Reshaping a minibinder for an LpdD-like protein

The target is an LpdD-like chaperone-like domain-containing protein from Paenibacillaceae: MGTFDDLELKAIRLGLDHLIVITGGAAHVGAASTSFPAANGAIETYTAAVPGHKEHLLTDGLADQISRQLGVTAVVVMGIHYDGLKPEEIEEISRRTERMVDSYIAEIKSANG

The starting design is a 74-residue minibinder: NKIEIIEVDLDDPEIRKEAGEEILKTAKSAFELFKKNGNRKGAVAITRTLLRWLLELGVPEEKIEEFREFLEEN

The predicted pose of the binder on its target:
Amino acid sequence: MGTFDDLELKAIRLGLDHLIVITGGAAHVGAASTSFPAANGAIETYTAAVPGHKEHLLTDGLADQISRQLGVTAVVVMGIHYDGLKPEEIEEISRRTERMVDSYIAEIKSANG
Amino acid sequence: NKIEIIEVDLDDPEIRKEAGEEILKTAKSAFELFKKNGNRKGAVAITRTLLRWLLELGVPEEKIEEFREFLEEN
Repeated sequence: MGTFDDLELKAIRLGLDHLIVITGGAAHVGAASTSFPAANGAIETYTAAVPGHKEHLLTDGLADQISRQLGVTAVVVMGIHYDGLKPEEIEEISRRTERMVDSYIAEIKSANG
Repeated sequence: NKIEIIEVDLDDPEIRKEAGEEILKTAKSAFELFKKNGNRKGAVAITRTLLRWLLELGVPEEKIEEFREFLEEN
């Protein structure tokens, strides 16, 4: 098992809504974002985070991406905590979570198409 | 890295119950974050989604009343 291989994406689909939970390490929910298509056709995204640990916060970009690509309401919740992260490790976590969301979106589009 | 996708089947009582418990726990955590650290539009958005989910899953009224009250006040 390599470093950060315990990063996991769990998705729960209920009707048109997607709940996405991304966890890794000592998983405590530290951030959440909700994104949805607004009446004017734009995607609105709202984010909340626990203060002090914003280097693990990726949820607003991920939720926006899911809502924009799939035209749905998405809630992304992130509970990622590893001790002593270096900047390059923070970047690797970001890259991995983005890939997992990309893969999730691709899977949904394949099932819909 | 592992990706797990659960599509809720409302006609399967065991999956419905399991999904309801998991969704309720996770969604309440997100709701509390929005109430404390987010903005009102975000709190309204997540609450509408939470209420829709919980009603579809048949979650007891005592667990959803706080969400109804929040929406009525906002």

The binder's first strand pairs with a target strand through backbone hydrogen bonds to target Leu9, Ala11 and Arg13. Two binder helices lie across the adjoining sheet, from target Ile12, Leu14 and Leu19 to target Ala32 and Ala48. All structures and binding effects described here are computed predictions, and none was measured in a laboratory. Each round applies edits to the incumbent, the best binder so far.

1. The edits are K2N/K41S. Binder Lys2 forms a salt bridge with target Glu8, and binder Lys41 rests against target Tyr46. Under these edits, predicted affinity moves upward, and the variant becomes the incumbent. Asn2 trades the salt bridge for hydrogen bonds to the backbone of target Asp5 and Leu7, replacing bonds from binder Asn1, while Ser41 hardly reaches the target. The short amide may anchor the strand better, though neither edit is tested alone.

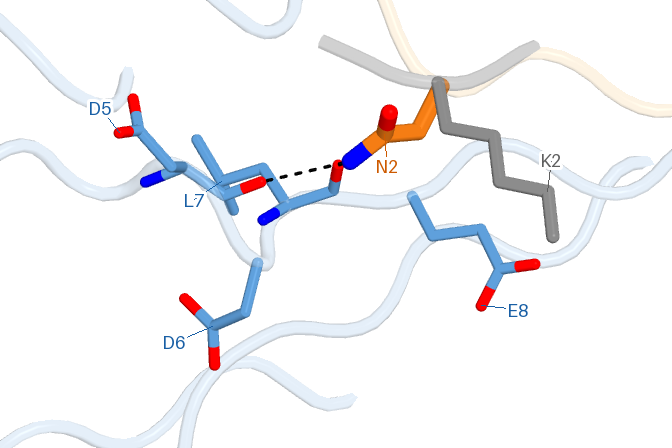
K2N is shown beside target Asp5, Leu7 and Glu8, with the old side chain gray, the new one orange and target residues blue. Here and below, any dashes link polar atoms that lie close in one sampled model; the discussion ignores those that don't recur across predictions.

2. In L10V/I23Y, binder Leu10 starts against target Leu14, and binder Ile23 against target Ile12 and Leu19. As modeled, the pair appears to impair binding severely. Val10 loses its contact, while Tyr23 keeps the same neighbors. Valine is probably too short, and tyrosine may crowd this aliphatic patch.

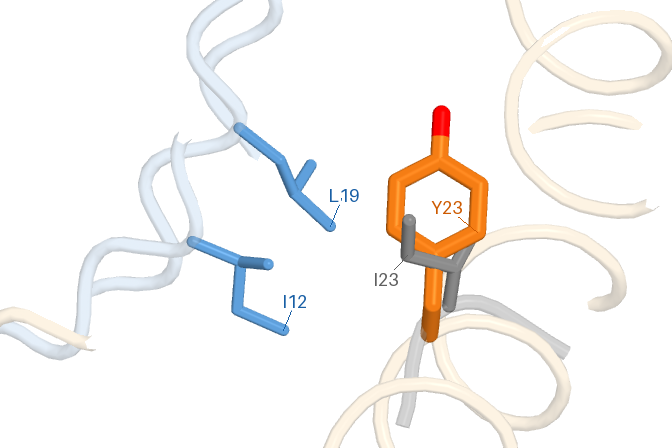
I23Y is shown with target Ile12 and Leu19.

3. N2Y/V8F alters both ends of the binder strand, where Asn2 bonds to the target loop and Val8 meets target Arg13 and Leu14. Introduce these edits and what you get is a steep decline in predicted binding. Tyr2 loses the loop bonds, and Phe8 shifts to target Ile12, giving up its backbone bond to target Arg13. The rings plausibly disturb the strand pairing.

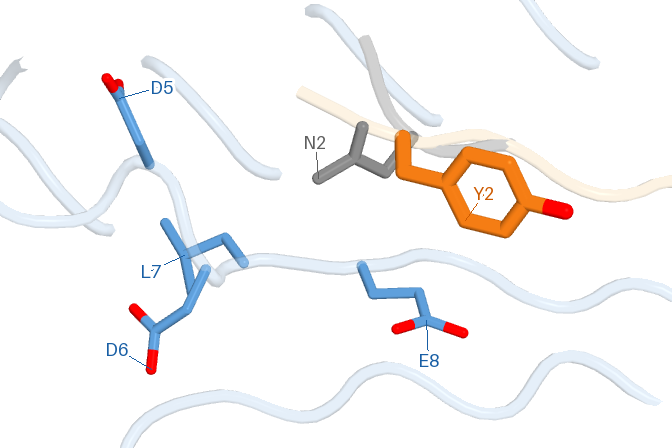
N2Y is shown with target Asp5, Leu7 and Glu8.

4. Before L33Y/N39S, binder Leu33 in the first helix nestles among target Gly30, Ala31, Ala49 and Val50, and binder Asn39 bonds to the backbone of target Thr47. When evaluated, the pair hurts predicted binding. Tyr33 reaches target Val29 but leaves both alanines, and Ser39 loses the hydrogen bond. Leucine may fit this surface better than a flat ring does.

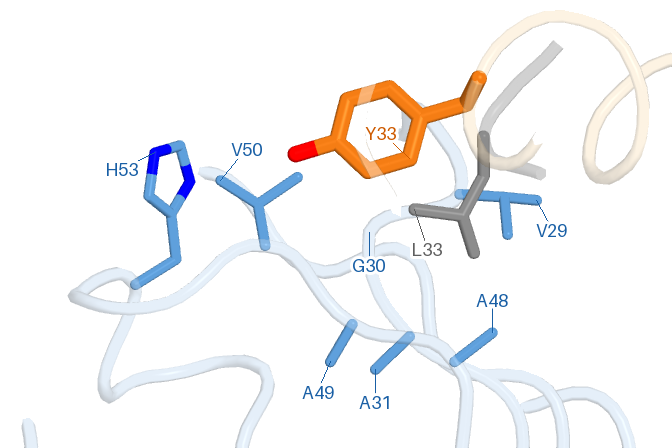
L33Y is shown with target Val29, Gly30, Ala31 and Val50.

5. N2K/L33A replaces the binder's loop-bonding Asn2 and its Leu33, which lies near target Ala31 and Val50. When these edits are applied, modeled contact with the target should weaken. Lys2 drops the loop bonds without recovering its salt bridge, and Ala33 touches only target Val29. Lost hydrogen bonding and lost nonpolar packing could both contribute.

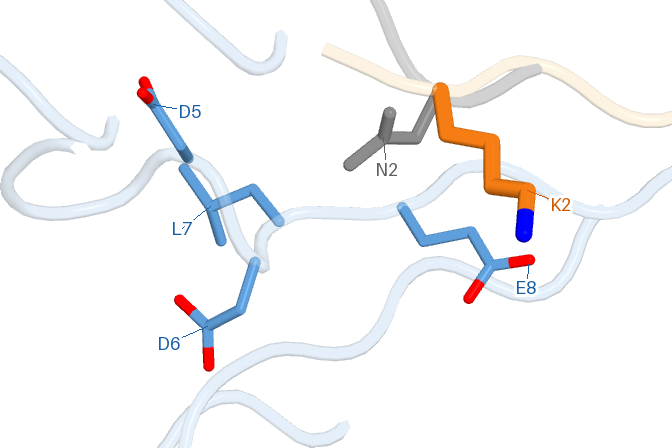
N2K is shown with target Asp5, Leu7 and Glu8.

6. A19Q/L33E falls in the first helix, where binder Ala19 grazes target Ile12 and binder Leu33 covers the patch around target Ala31. The prediction is that this variant may well bind far less tightly than the incumbent. Gln19 adds no contact, and Glu33 retains only target Val50. Placing a carboxylate on a nonpolar surface is probably costly, since it must shed water without gaining a partner.

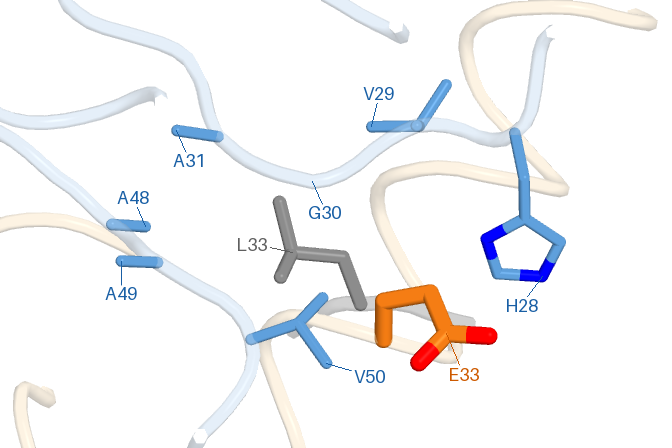
L33E is shown with target Gly30, Ala31, Ala49 and Val50.

7. T26R/L57E involves both helices: binder Thr26 sits on target Leu19 and Val77, and binder Leu57 on target Leu14. Under these edits, predicted affinity moves sharply downward. The binder can no longer be placed reliably, so the new contacts are unknown. Long, charged side chains on the hydrophobic face of the sheet are a likely cause.

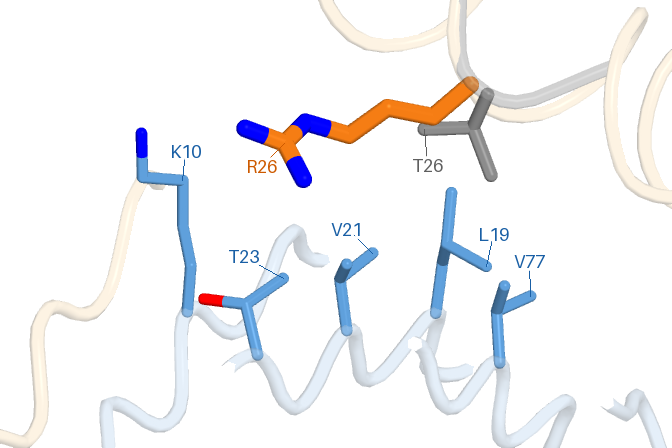
T26R is shown with target Leu19, Val21 and Val77.

8. For I23T/I46Q, binder Ile23 begins on target Ile12 and Leu19, while binder Ile46 in the second helix spans target Ala32, Ser33, Thr34, Thr47 and Ala48. What is modeled appears to leave binding about the same, so the incumbent stays. Thr23 keeps only target Leu19, and Gln46 hydrogen bonds to the side chain and backbone of target Thr34. New polar bonds may offset lost packing, or both edits may be nearly neutral.

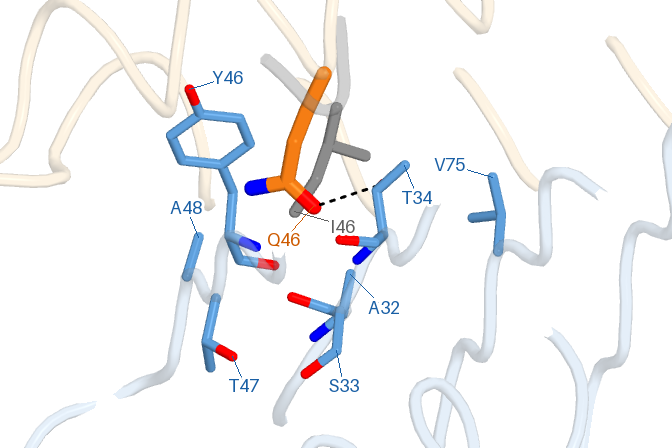
I46Q is shown with target Ala32, Thr34 and Tyr46.

9. N1S/I46T changes the binder's terminal Asn1, which skims target Met100 and Ser103, and its Ile46, which lies over target Thr34 and its neighbors. Introduce the pair and you get an improvement in predicted binding, so both edits are carried forward. Ser1 makes no lasting contact, Thr46 hydrogen bonds to target Thr34, and binder Thr26 now reaches target Val21. A compact hydroxyl partner seems to suit the target threonine, although N1S may share the credit.

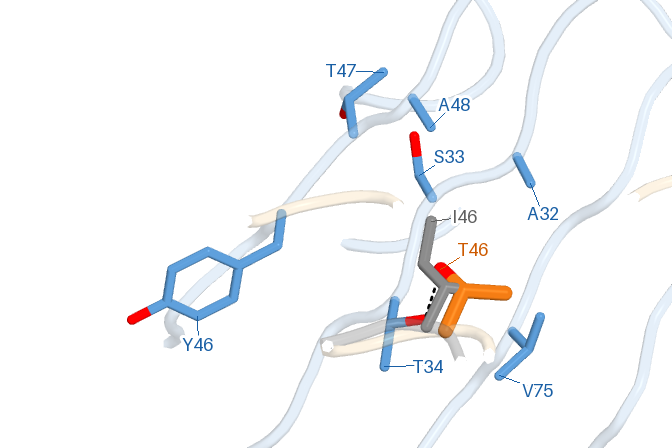
I46T is shown with target Ala32, Ser33 and Thr34.

10. In N2Y/E7G, binder Asn2 initially holds the target loop, and binder Glu7 forms a salt bridge with target Arg13. On evaluation, the edits badly hurt predicted binding. Tyr2 makes a backbone bond to target Leu7 but loses target Asp5, and Gly7 cannot form the salt bridge. Glycine also favors strands poorly, so it may loosen the pairing itself.

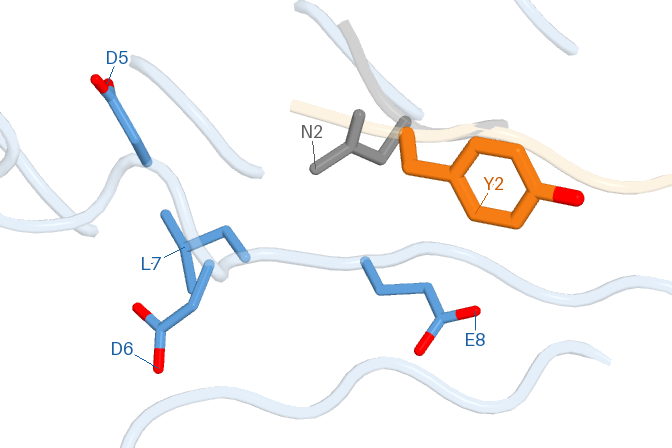
N2Y is shown beside target Asp5, Asp6, Leu7 and Glu8.

11. I23F/L50S concerns binder Ile23, set against target Ile12 and Leu19, and binder Leu50, which just brushes that same leucine. With these edits applied, contact with the target is expected to weaken greatly. Phe23 loses target Ile12, and Ser50 has no stable partner on the target. The ring may fit poorly, and serine may undermine packing between the binder's helices.

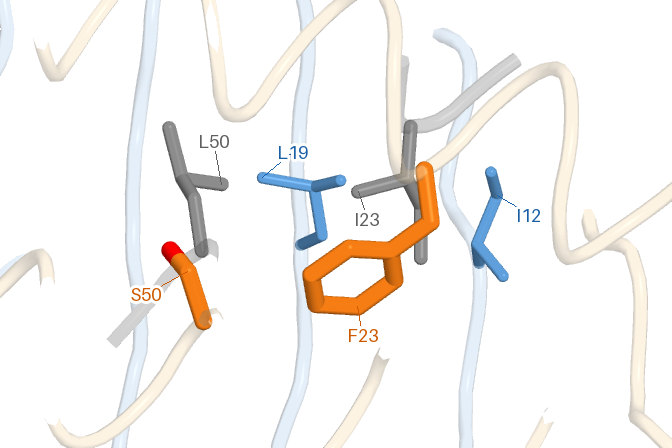
I23F/L50S is shown with target Ile12 and Leu19.

12. Before F34W/N37Y, binder Phe34 lies on target Ala32 and Ala48, and binder Asn37, in the loop between the helices, touches target Ala49. As computed, this variant may well bind much less tightly than the incumbent. Yet Trp34 adds target Tyr46 and Thr47, and Tyr37 adds target Val50 and Pro51. These contacts do not explain the result, though binder Thr26 leaving target Val21 suggests that the bulk displaces the helix.

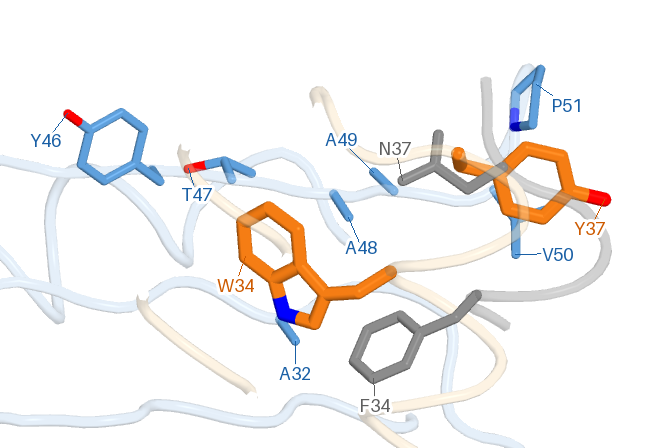
F34W/N37Y is shown with target Ala32, Ala48, Ala49 and Pro51.

13. N2F/I23R replaces binder Asn2, bonded to target Asp5 and Leu7, and binder Ile23, seated on target Ile12 and Leu19. Under this pair, computed affinity moves far downward. Phe2 loses the bond to target Asp5, Arg23 leaves target Leu19, and binder Val8 loses its backbone bond to target Arg13. A long, charged residue beside the paired strands may pry them apart.

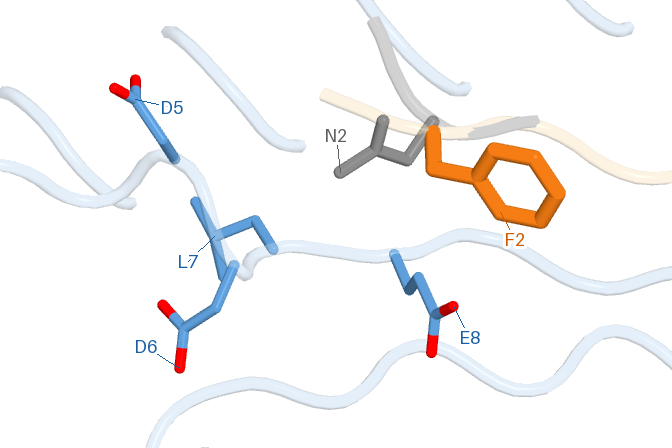
N2F is shown with target Asp5, Leu7 and Glu8.

14. In A19V/E56M, binder Ala19 starts at the fringe of target Ile12, and binder Glu56 leans on target Leu14. The modeled pair appears to impair binding greatly. Val19 now presses on target Ile12 and Met56 keeps target Leu14, while binder Val8 and Thr26 lose some packing. The contacts offer no clear reason for so large a drop.

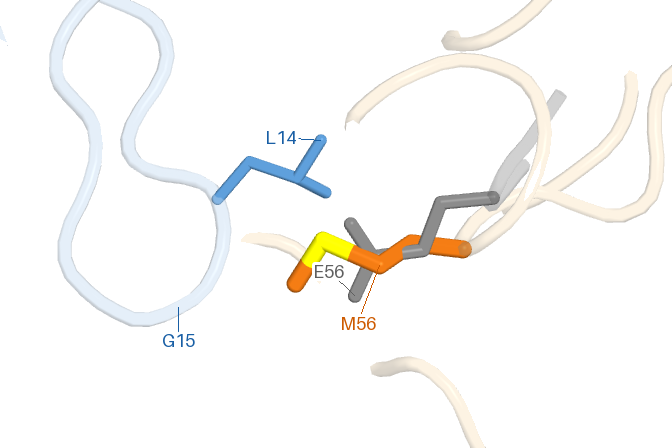
E56M is shown with target Leu14 and Gly15.

15. S41A/R52Y lies in the second helix, where binder Ser41 scarcely meets target Tyr46 and binder Arg52 forms a salt bridge with target Asp17. Make these edits and what you get is a decline in predicted binding. Ala41 settles against target Tyr46, but Tyr52 finds no lasting contact. Losing the charge pair probably outweighs the small gain in packing.

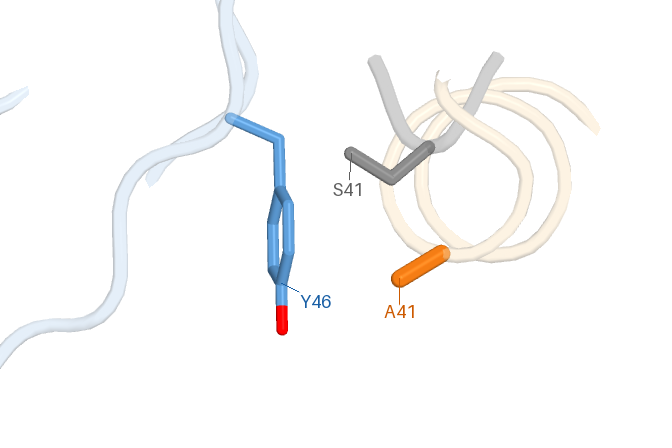
S41A is shown with target Tyr46.

16. F34S/L50I changes binder Phe34, which covers target Ala32 and Ala48, and binder Leu50, at the edge of target Leu19. When evaluated, the edits hurt predicted binding severely. Neither new residue holds a target contact. Serine likely leaves a gap over the small alanines, and isoleucine's branching may also disturb the helix.

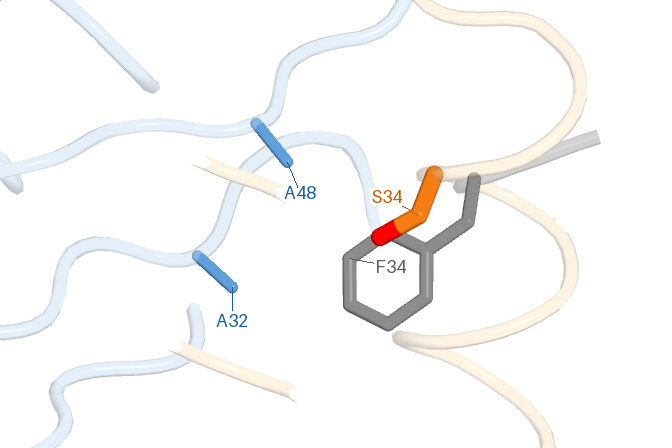
F34S is shown with target Ala32 and Ala48.

17. For N37Y/G42I, binder Asn37 begins against target Ala49, and binder Gly42 lies just off target Tyr46, Thr47 and Ala48. When the pair is applied, modeled contact should weaken markedly. Tyr37 again adds target Val50 and Pro51, and Ile42 meets target Tyr46, but binder Leu33 loses target Ala48 and Ala49. The added bulk may wedge this end of the binder away from the sheet.

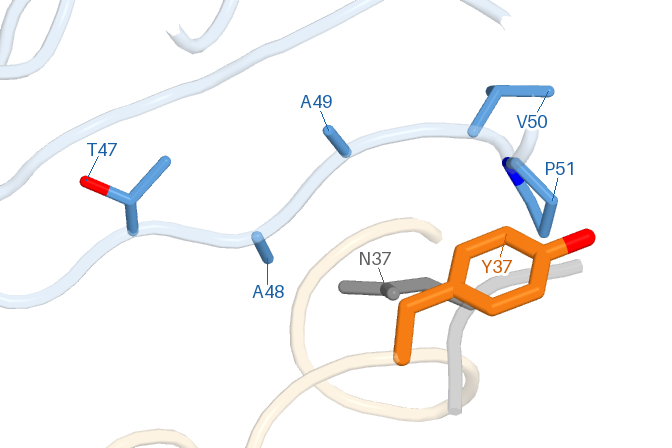
N37Y is shown with target Ala49, Val50 and Pro51.

18. N37H/W53M replaces binder Asn37, next to target Ala49, and binder Trp53, which touches target Leu14, His18, Leu19 and Val75 and hydrogen bonds to target Asp17. By prediction, this variant may well bind more tightly, and it becomes the incumbent. His37 moves onto target Val50 and Pro51, while Met53 keeps target Leu14, Asp17 and Leu19 without the hydrogen bond. Binder Ala45, Thr49 and Leu50 gain contacts with target Thr34, Thr73 and Leu19, respectively. Flexible methionine may let the second helix settle closer, but its effect cannot be separated from the histidine's.

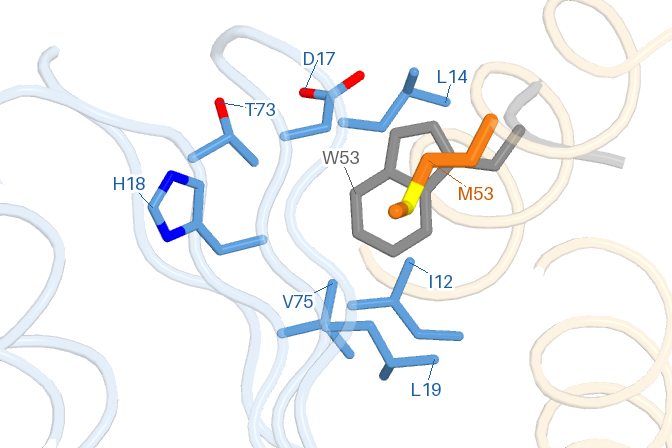
W53M is shown with target Leu14, Asp17, Leu19 and Val75.

19. In L33Y/M53L, binder Leu33 starts among target Gly30, Ala31 and Ala48 through Val50, and binder Met53 on target Leu14, Asp17 and Leu19. Under these edits, predicted affinity moves steeply downward. Tyr33 touches only target Val29 and Val50, Leu53 loses target Leu19, and binder Ala45 and Thr49 lose their new contacts. Both helices seem to sit less well, suggesting that shape matters as well as hydrophobicity.

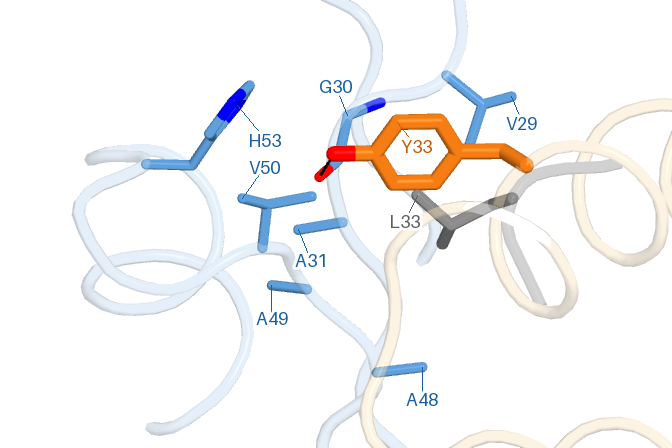
L33Y is shown with target Val29, Ala31, Ala48 and Val50.

The best design comes from round 18, carries N1S/K2N/N37H/K41S/I46T/W53M, and is predicted to bind far better than the start: SNIEIIEVDLDDPEIRKEAGEEILKTAKSAFELFKKHGNRSGAVATTRTLLRMLLELGVPEEKIEEFREFLEEN

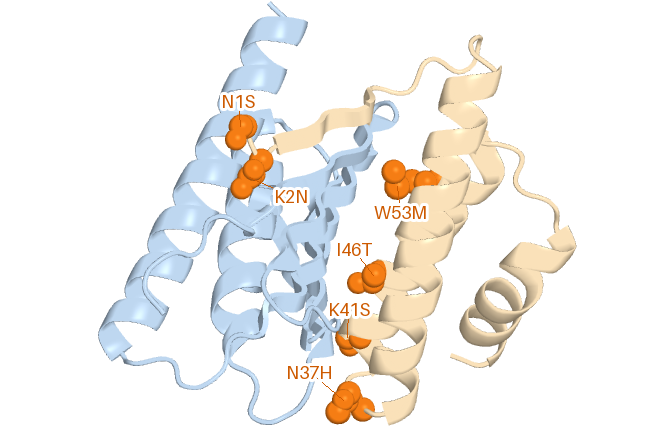
The final complex is shown with the target pale blue, the binder pale orange and the side chains that differ from the start as orange spheres.

The predictions favor a binder that extends the target's sheet with a strand and covers its face with helices. Along the binder strand, they favor a short amide at position 2 for the backbone of target Asp5 and Leu7, glutamate at 7 for target Arg13, and a compact valine at 8. Because the edits come in pairs, each preference for a single position is an inference.

Over target Ile12, Leu14 and Leu19, the favored binder residues are uncharged and moderate in size: Leu10, Ile23, Thr26, Leu50, Met53 and Leu57. The target's alanine-rich patch is best served by binder Leu33 and Phe34, with His37 at its rim. Polar side chains suit places where the target offers a partner, as with binder Thr46 at target Thr34 and binder Arg52 at target Asp17.

The predictions argue against aromatic rings at binder positions 2, 8, 23 and 33, tyrosine at 37, and extra bulk at 19 and 42. They also disfavor shrinking or enlarging binder Phe34, removing the salt bridges to target Arg13 and Asp17, and placing new charges on the target's hydrophobic face.